The target was an RNase III domain-containing protein from Lithohypha guttulata, possibly a single domain of it.

Target sequence: MGNKSKKAEPNMVSDATVEEITGYHFHDIDLMHEAITAAGMGSDGNKRLALVGDALIRLVTVDDWYPSGKSPADGQKSFTEIGTNEVLSLVGREQGVADIIVHNPCHGRSVPKTTLASSMEAIIGAVWVDSGKSLVDVRRVMQNLHILQD

Starting minibinder sequence: LDAQIEEQIRRLRRLLRELRRVGGAAARRAMRQVRRQIAVLRDVRRDLAAAEAAGDRRATREAASLARFAIRVAKLTIRRIRRLLRRLRRRRRQ

Co-folded model of the target and the binder:
Amino acid sequence: MGNKSKKAEPNMVSDATVEEITGYHFHDIDLMHEAITAAGMGSDGNKRLALVGDALIRLVTVDDWYPSGKSPADGQKSFTEIGTNEVLSLVGREQGVADIIVHNPCHGRSVPKTTLASSMEAIIGAVWVDSGKSLVDVRRVMQNLHILQD
Amino acid sequence: LDAQIEEQIRRLRRLLRELRRVGGAAARRAMRQVRRQIAVLRDVRRDLAAAEAAGDRRATREAASLARFAIRVAKLTIRRIRRLLRRLRRRRRQ
């Protein structure tokens, strides 16, 4: 995978900016760029990575819940809260993820809430792929993005 | 709940003043994060008030849950920024 920085004229996003936000250094820059590229104009964009990330958020949440001894109802409540578009978009705005998303210019400058939430999931999915399936790295990024609050 | 949101906004505004006094690239990055957090808190407060005014019990419960989540995130942000301020102040004294 090659260097892709020279084609992103209107919205240049550097490795350092993404690393600052996530706390994770991507080795595959094309994967990083895919994660922050919203769907549109005949492209799935980051939707495939978002599917991976959605599964990972559920896994990490349930993995944290299981040794706690709390009821299945409590477990269900925990990951239902964390995985919503509302929560993911809220923390995405707070962490500055909304500012780095490459999205359809026909929608103006505003990133829709659902697009932001999917991009948060896609970033998590991309960390999993790039790290060689490291749940430790996934968990750390979720903590840095305030998806997990210790 | 409204009072708790206002308290976090006051704390965040105090951090902005402290960061402005310290200056530098790290302080400016932190100020951007603090401003984003304030904007999020204002939005959740507005959405909660709107749901309450409409008399919509489900929307009010959902807005309140999100507001409580936003308060927790604000507290984490404040802790992170205070640690940063301690580091920046130590470097300036040396």

All structures and binding outcomes here are computed predictions, with no experimental affinity measurements behind them.

The mutant bearing Q33R and R36N was predicted to form a looser complex than the baseline, the starting binder. Both positions lie on binder helix 2. Q33 had hydrogen-bonded to target E94, whereas R33 only grazed it. R36 had bonded to the E94 backbone and rested against target E94 and G96. The shorter N36 bonded to the backbone of target R93 instead and lost G96. A looser hold around E94 may have outweighed a new contact between binder A70 and target L90.

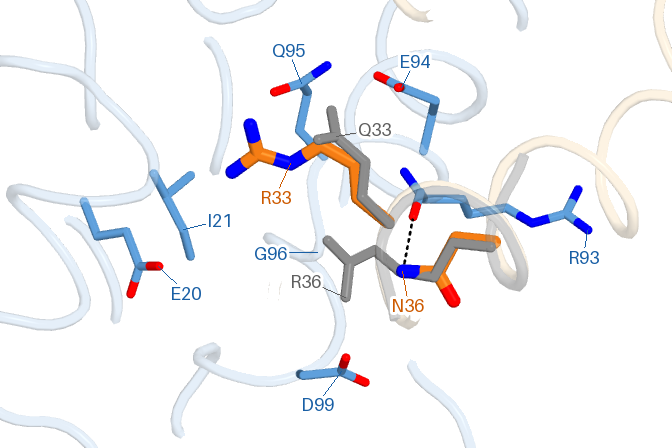
R36N and Q33R near target R93, E94, Q95 and G96, with old side chains gray, new ones orange and target residues blue. Throughout, dashed lines are the polar contacts of just the one model drawn; the text goes by what most predictions agree on, which may be fewer bonds.

The predicted effect of R36W, L66Q and F69W on binding was strongly unfavorable. On binder helix 3, L66 and F69 had together covered a hydrophobic patch formed by target V87, L90 and V91. The mutant could not be placed reliably on the target. A polar glutamine and a bulkier tryptophan may have suited that patch poorly, though R36W also removed the arginine that bonded to the target E94 backbone.

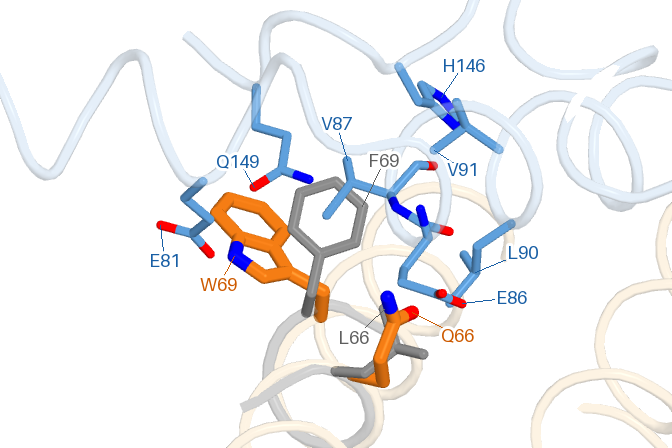
F69W and L66Q, overlaid on the baseline's pose, with target V87, L90 and V91.

R29Y with L76R was a heavy loser for predicted binding. On helix 2, R29 had formed a salt bridge with target E20, which the neutral tyrosine could only lean against. On helix 3, R76 kept the leucine's contacts with target H146 and Q149 and added a hydrogen bond to the target L148 backbone. That bond did not rescue the pair, and the contacts left the size of the loss unexplained.

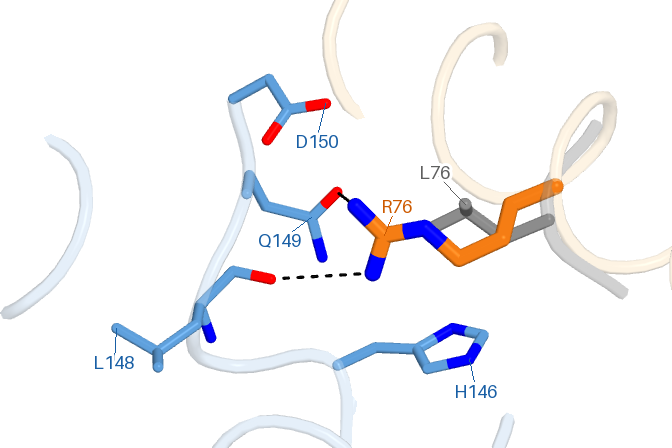
L76R beside target H146, L148 and Q149.

With R29N and F69Y, the modelled complex was much looser than the baseline's. N29 reduced the salt bridge with target E20 to a hydrogen bond. Y69 stayed on target V87 and V91 and bonded to the target H146 backbone, but left L90 and Q149, while binder A70 picked up L90. Accommodating the hydroxyl may have drawn the ring off part of the hydrophobic patch.

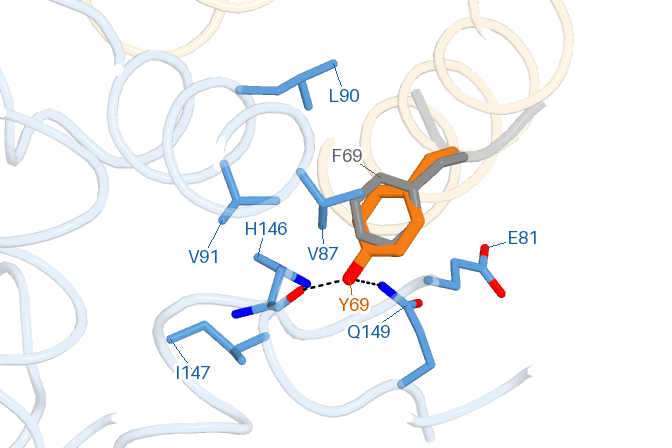
F69Y among target V87, L90, V91, H146 and Q149.

F69I and V73I, both on helix 3, had a strongly unfavorable computed effect on binding. Of the phenylalanine's partners, target V87, L90, V91 and Q149, I69 retained only V87. I73 kept the valine's contact with target E94 but lost H146. Both changes preserved hydrophobicity, so shape probably mattered: a branched isoleucine cannot spread across a surface as a flat ring does.

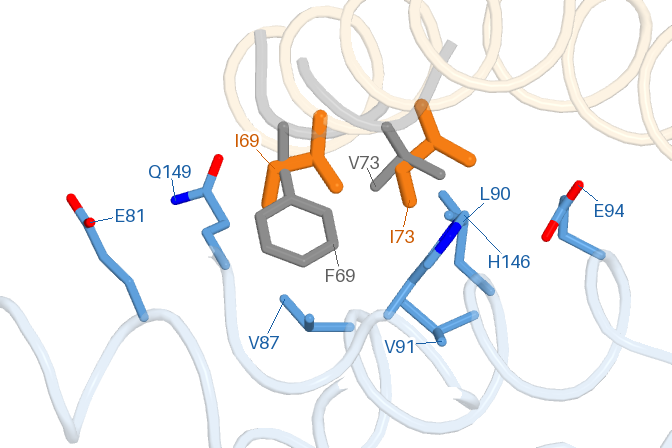
F69I and V73I with target V87, L90, V91, E94 and H146.

E18Q with T77S came out neutral for predicted binding, and the baseline stayed as it was. Position 18, on helix 1, had no lasting contact with the target in either form. On helix 3, S77 made a hydrogen bond to target E94 just as T77 had, suggesting that the threonine's methyl group was dispensable.

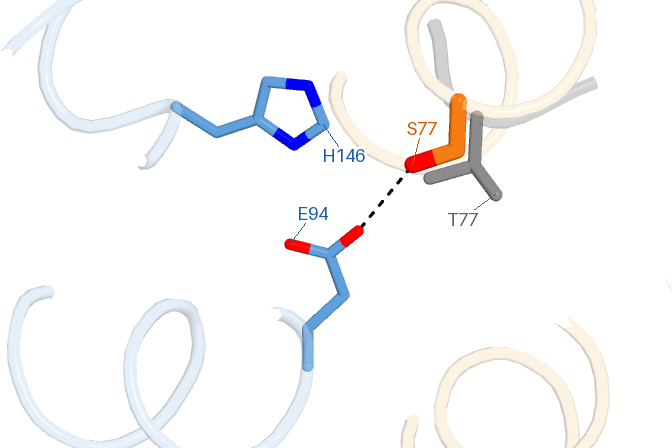
T77S near target E94 and H146.

The mutant carrying R29Q and D43Y was expected to bind far more loosely than the baseline. These helix 2 positions had formed salt bridges, R29 with target E20 and D43 with target R93. Both replacements were uncharged, and no dependable binding arrangement emerged. The charge pairs may have helped to align the helix, but their separate contributions could not be told apart.

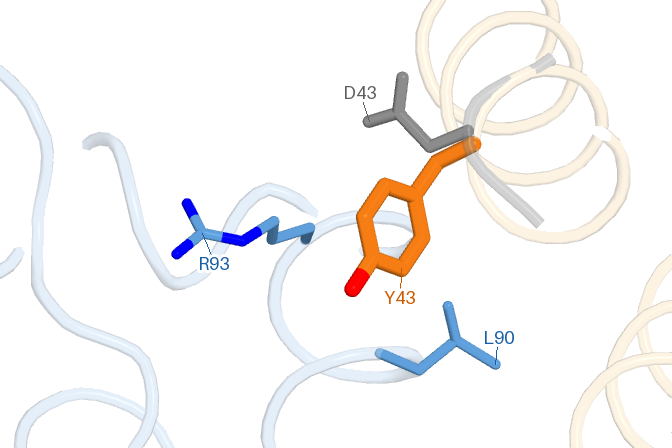
D43Y with target L90 and R93.

For R29M, R72K and T77A, the predicted effect on binding was strongly unfavorable. Methionine lacked the charge that R29 had offered target E20, and alanine lacked the hydroxyl that T77 had offered target E94. Lysine kept the charge of R72, on helix 3, which had bridged to target E81 and hydrogen-bonded to Q149. The mutant's placement was too uncertain to show which change mattered, though the combined loss of polar partners was a plausible cause.

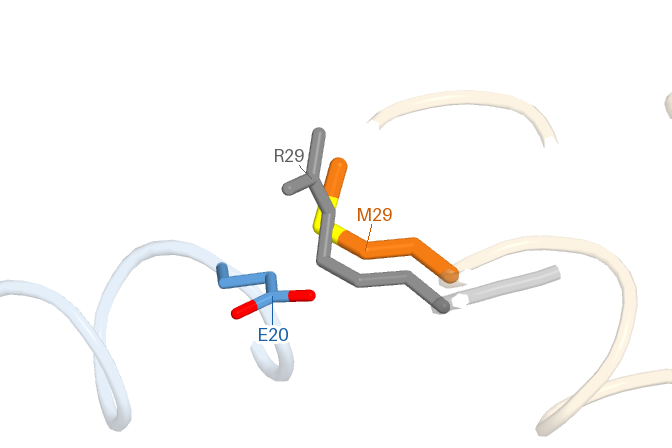
R29M with target E20.

R29N with Q33E lost badly in predicted binding. The model found no trustworthy position for this binder. Besides giving up the salt bridge to target E20, the mutant put a carboxylate where Q33 had hydrogen-bonded to target E94. Repulsion from that acidic stretch of the target was a reasonable inference.

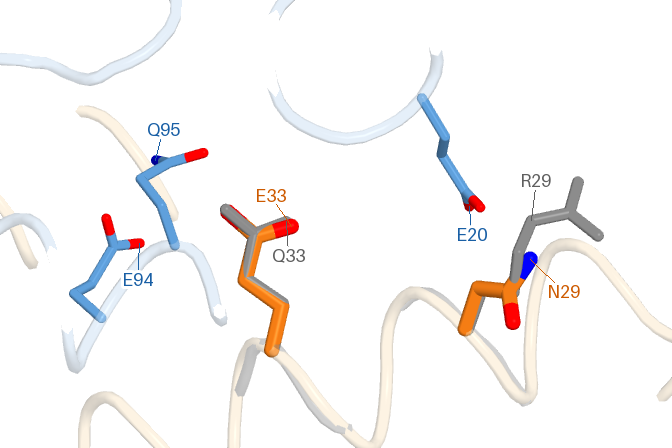
Q33E and R29N, overlaid on the baseline's pose, with target E20, E94 and Q95.

The complex with L66Q and R80K was predicted to be much looser than the baseline's. L66 had lain against target E86, V87 and L90, and R80, farther along helix 3, had hydrogen-bonded to target H146. As with the earlier L66Q mutant, the binder could not be positioned with confidence. That cast suspicion on a polar amide at the hydrophobic patch, although L66Q was never tested alone.

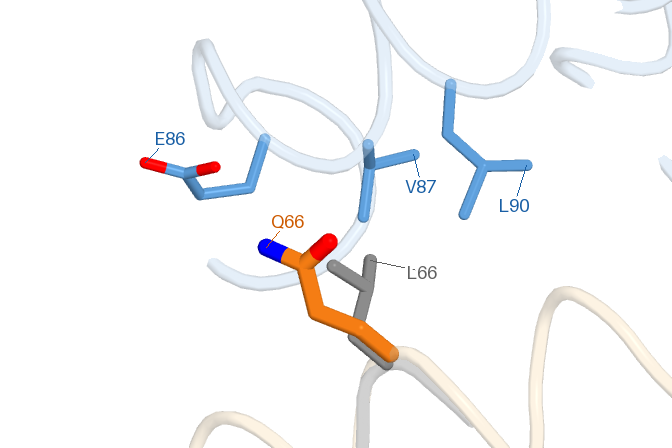
L66Q, overlaid on the baseline's pose, with target E86, V87 and L90.

R29K, R36P and V40L had a strongly unfavorable effect on modelled binding. The binder docked differently, with neither K29 nor P36 holding on to the target. V40 had nestled against target L90, R93 and E94, whereas L40 met target M41. Proline lacks the backbone NH needed for helical hydrogen bonding, so it may have distorted helix 2 as well as removing R36's bond to E94.

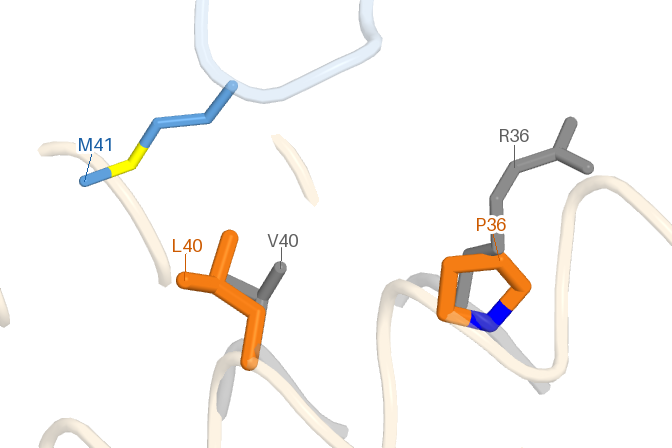
R36P and V40L with target M41, the baseline overlaid on the mutant.

V40L with R80Q was a loser for predicted binding by a wide margin. L40 touched target L90, R93 and E94, as the valine had, but binder L66 lost its contact with target V87. Q80 gave up the hydrogen bond to target H146 and merely brushed it and Q95. The larger leucine may have nudged the binder away from the hydrophobic patch, though the change at 80 could also have contributed.

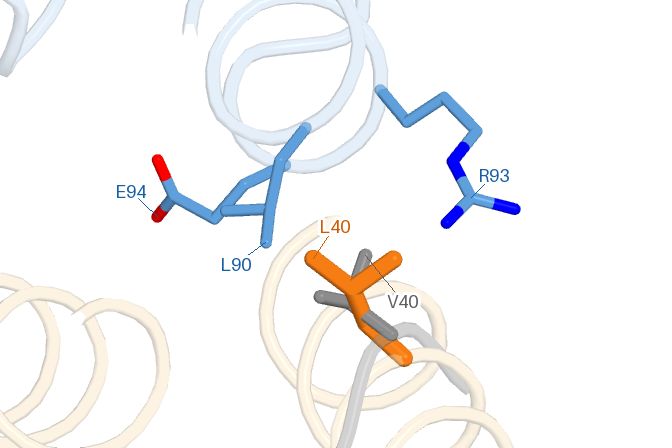
V40L against target L90, R93 and E94.

The mutant with V40S, L66M and R80N likely formed a far looser complex than the baseline, according to the prediction. It adopted another orientation: S40 skimmed target M41, M66 lay against target M41, P105 and C106, and N80 bonded to target R48 in place of H146. V40 and L66 had both touched target L90, so altering them together may have released the binder from that site.

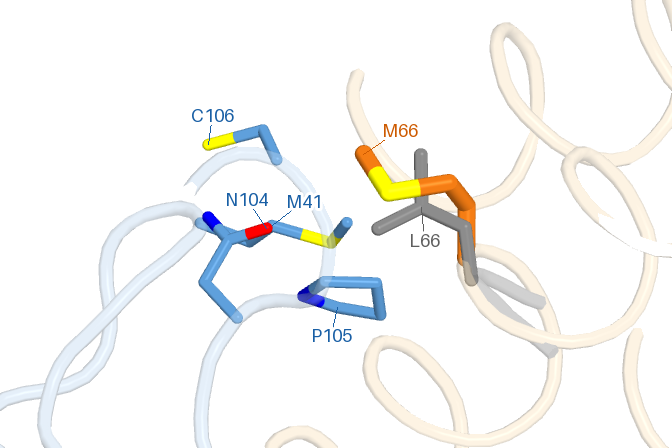
L66M with target M41, P105 and C106, the baseline overlaid on the mutant.

The computed effect of Q37N, R80K and I81L on binding was favorable, and this mutant became the baseline. On helix 2, Q37 had simply rested against target E94, while the shorter N37 also hydrogen-bonded to it. K80 lost the arginine's bond to target H146, and binder position 81, on helix 3, made no persistent target contact before or after. The salt bridge from R29 to target E20 also disappeared, so it was apparently not essential. The new bond to E94 offered the most visible explanation, but no mutant isolated Q37N.

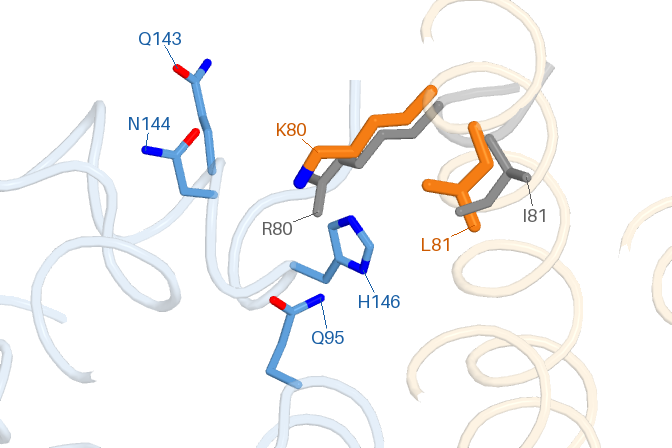
R80K and I81L near target Q95, Q143, N144 and H146.

Against the new baseline, R36L with L66M lost heavily in predicted binding. M66 kept the leucine's contacts with target E86, V87 and L90. L36, however, lost the backbone bond to target E94 and only grazed target R93, G96 and D99. Binder Q33 and N37 also lost their bonds to E94, and R72 its bond to target Q149, although T77 gained one to target Q95. R36 may have been steadying the polar network around E94.

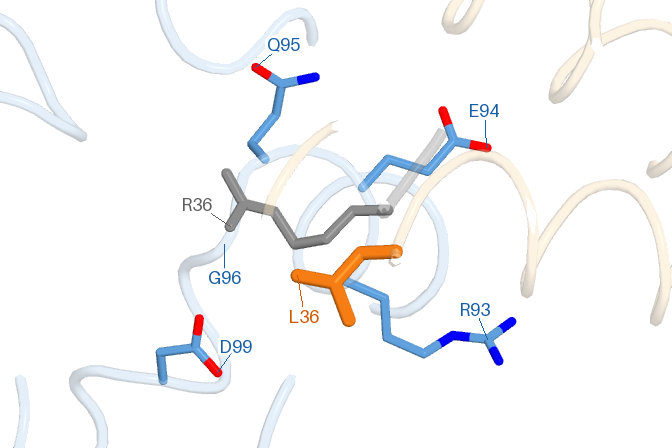
R36L near target R93, E94, G96 and D99.

With A39S, A70N and R72A, the modelled complex was much looser than the baseline's. A39, on helix 2, had lightly touched target R93, and A70, on helix 3, target L90. The binder shifted to a different arrangement in which S39 had no regular partner, N70 brushed target M41, and A72 brushed target T37 and V102. A larger polar residue beside L90, or the loss of R72's bond to target Q149, could have dislodged it.

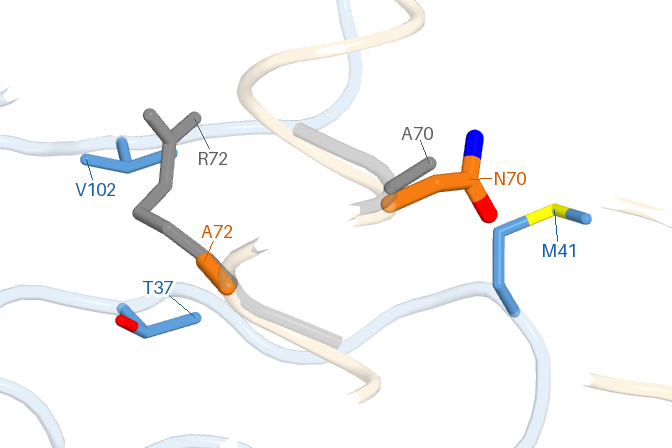
R72A and A70N with target T37, M41 and V102, the baseline overlaid on the mutant.

R72K and T77S had a favorable predicted effect on binding, and both were carried forward. K72 lay against target Q149 instead of hydrogen-bonding to it, and S77 preserved the bond to target E94. Elsewhere, R29 regained its salt bridge with target E20, and K80 formed a hydrogen bond to target H146. The smaller side chains may have let the binder settle better. T77S had been neutral alongside E18Q, but on a different baseline, so the credit remained with the pair.

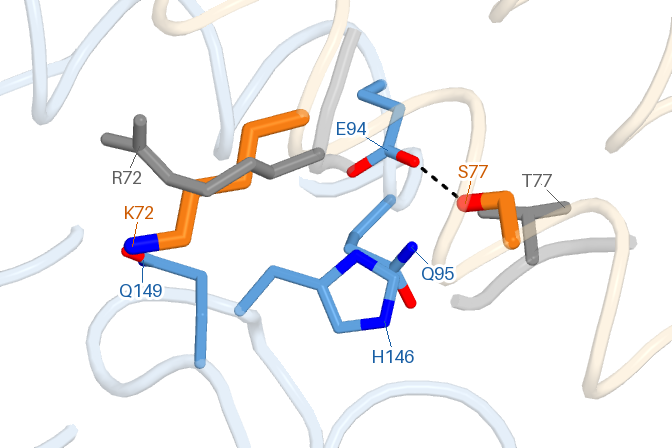
T77S and R72K with target E94, Q95, H146 and Q149.

That mutant was the best design overall, carrying Q37N, R72K, T77S, R80K and I81L. Its interface was modelled with confidence, and its predicted binding was far better than the starting binder's.

Final sequence: LDAQIEEQIRRLRRLLRELRRVGGAAARRAMRQVRRNIAVLRDVRRDLAAAEAAGDRRATREAASLARFAIKVAKLSIRKLRRLLRRLRRRRRQ

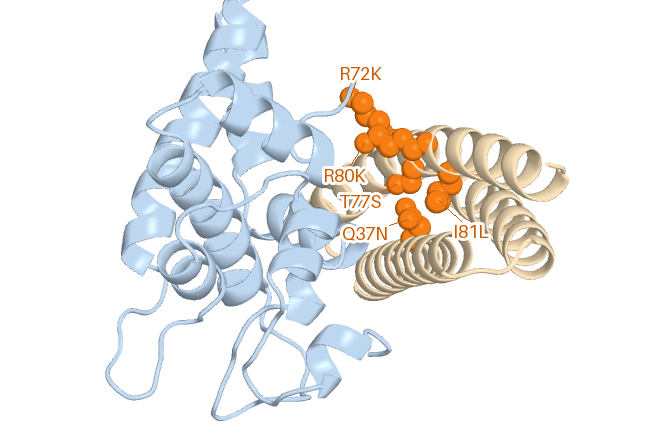
The whole final complex, with the target pale blue, the binder pale orange and side chains that differ from the start as orange spheres.

The predictions favored a binder that covered the target's V87, L90 and V91 patch with well-fitted hydrophobic side chains from helices 2 and 3: valine at 40, leucine at 66 and phenylalanine at 69. Beside these, binder V73 and L76 lay against target H146. The polar focus was target E94, which was best served by hydrogen-bond donors: Q33 and R36 for its backbone, with N37 and a small hydroxyl residue at 77 also bonding to it. Around the edges, the favored design paired R29 with target E20 and D43 with target R93, and placed lysines at 72 and 80 against target Q149 and H146.

The predictions argued against polar residues at 40, 66 or 70, extra bulk at 40, reshaping the ring at 69, replacing R36 or R29, and an acid at 33. Because every mutant combined changes, these remained inferences about individual positions. The gains came from conservative changes that left the hydrophobic contacts and the bonding around target E94 intact.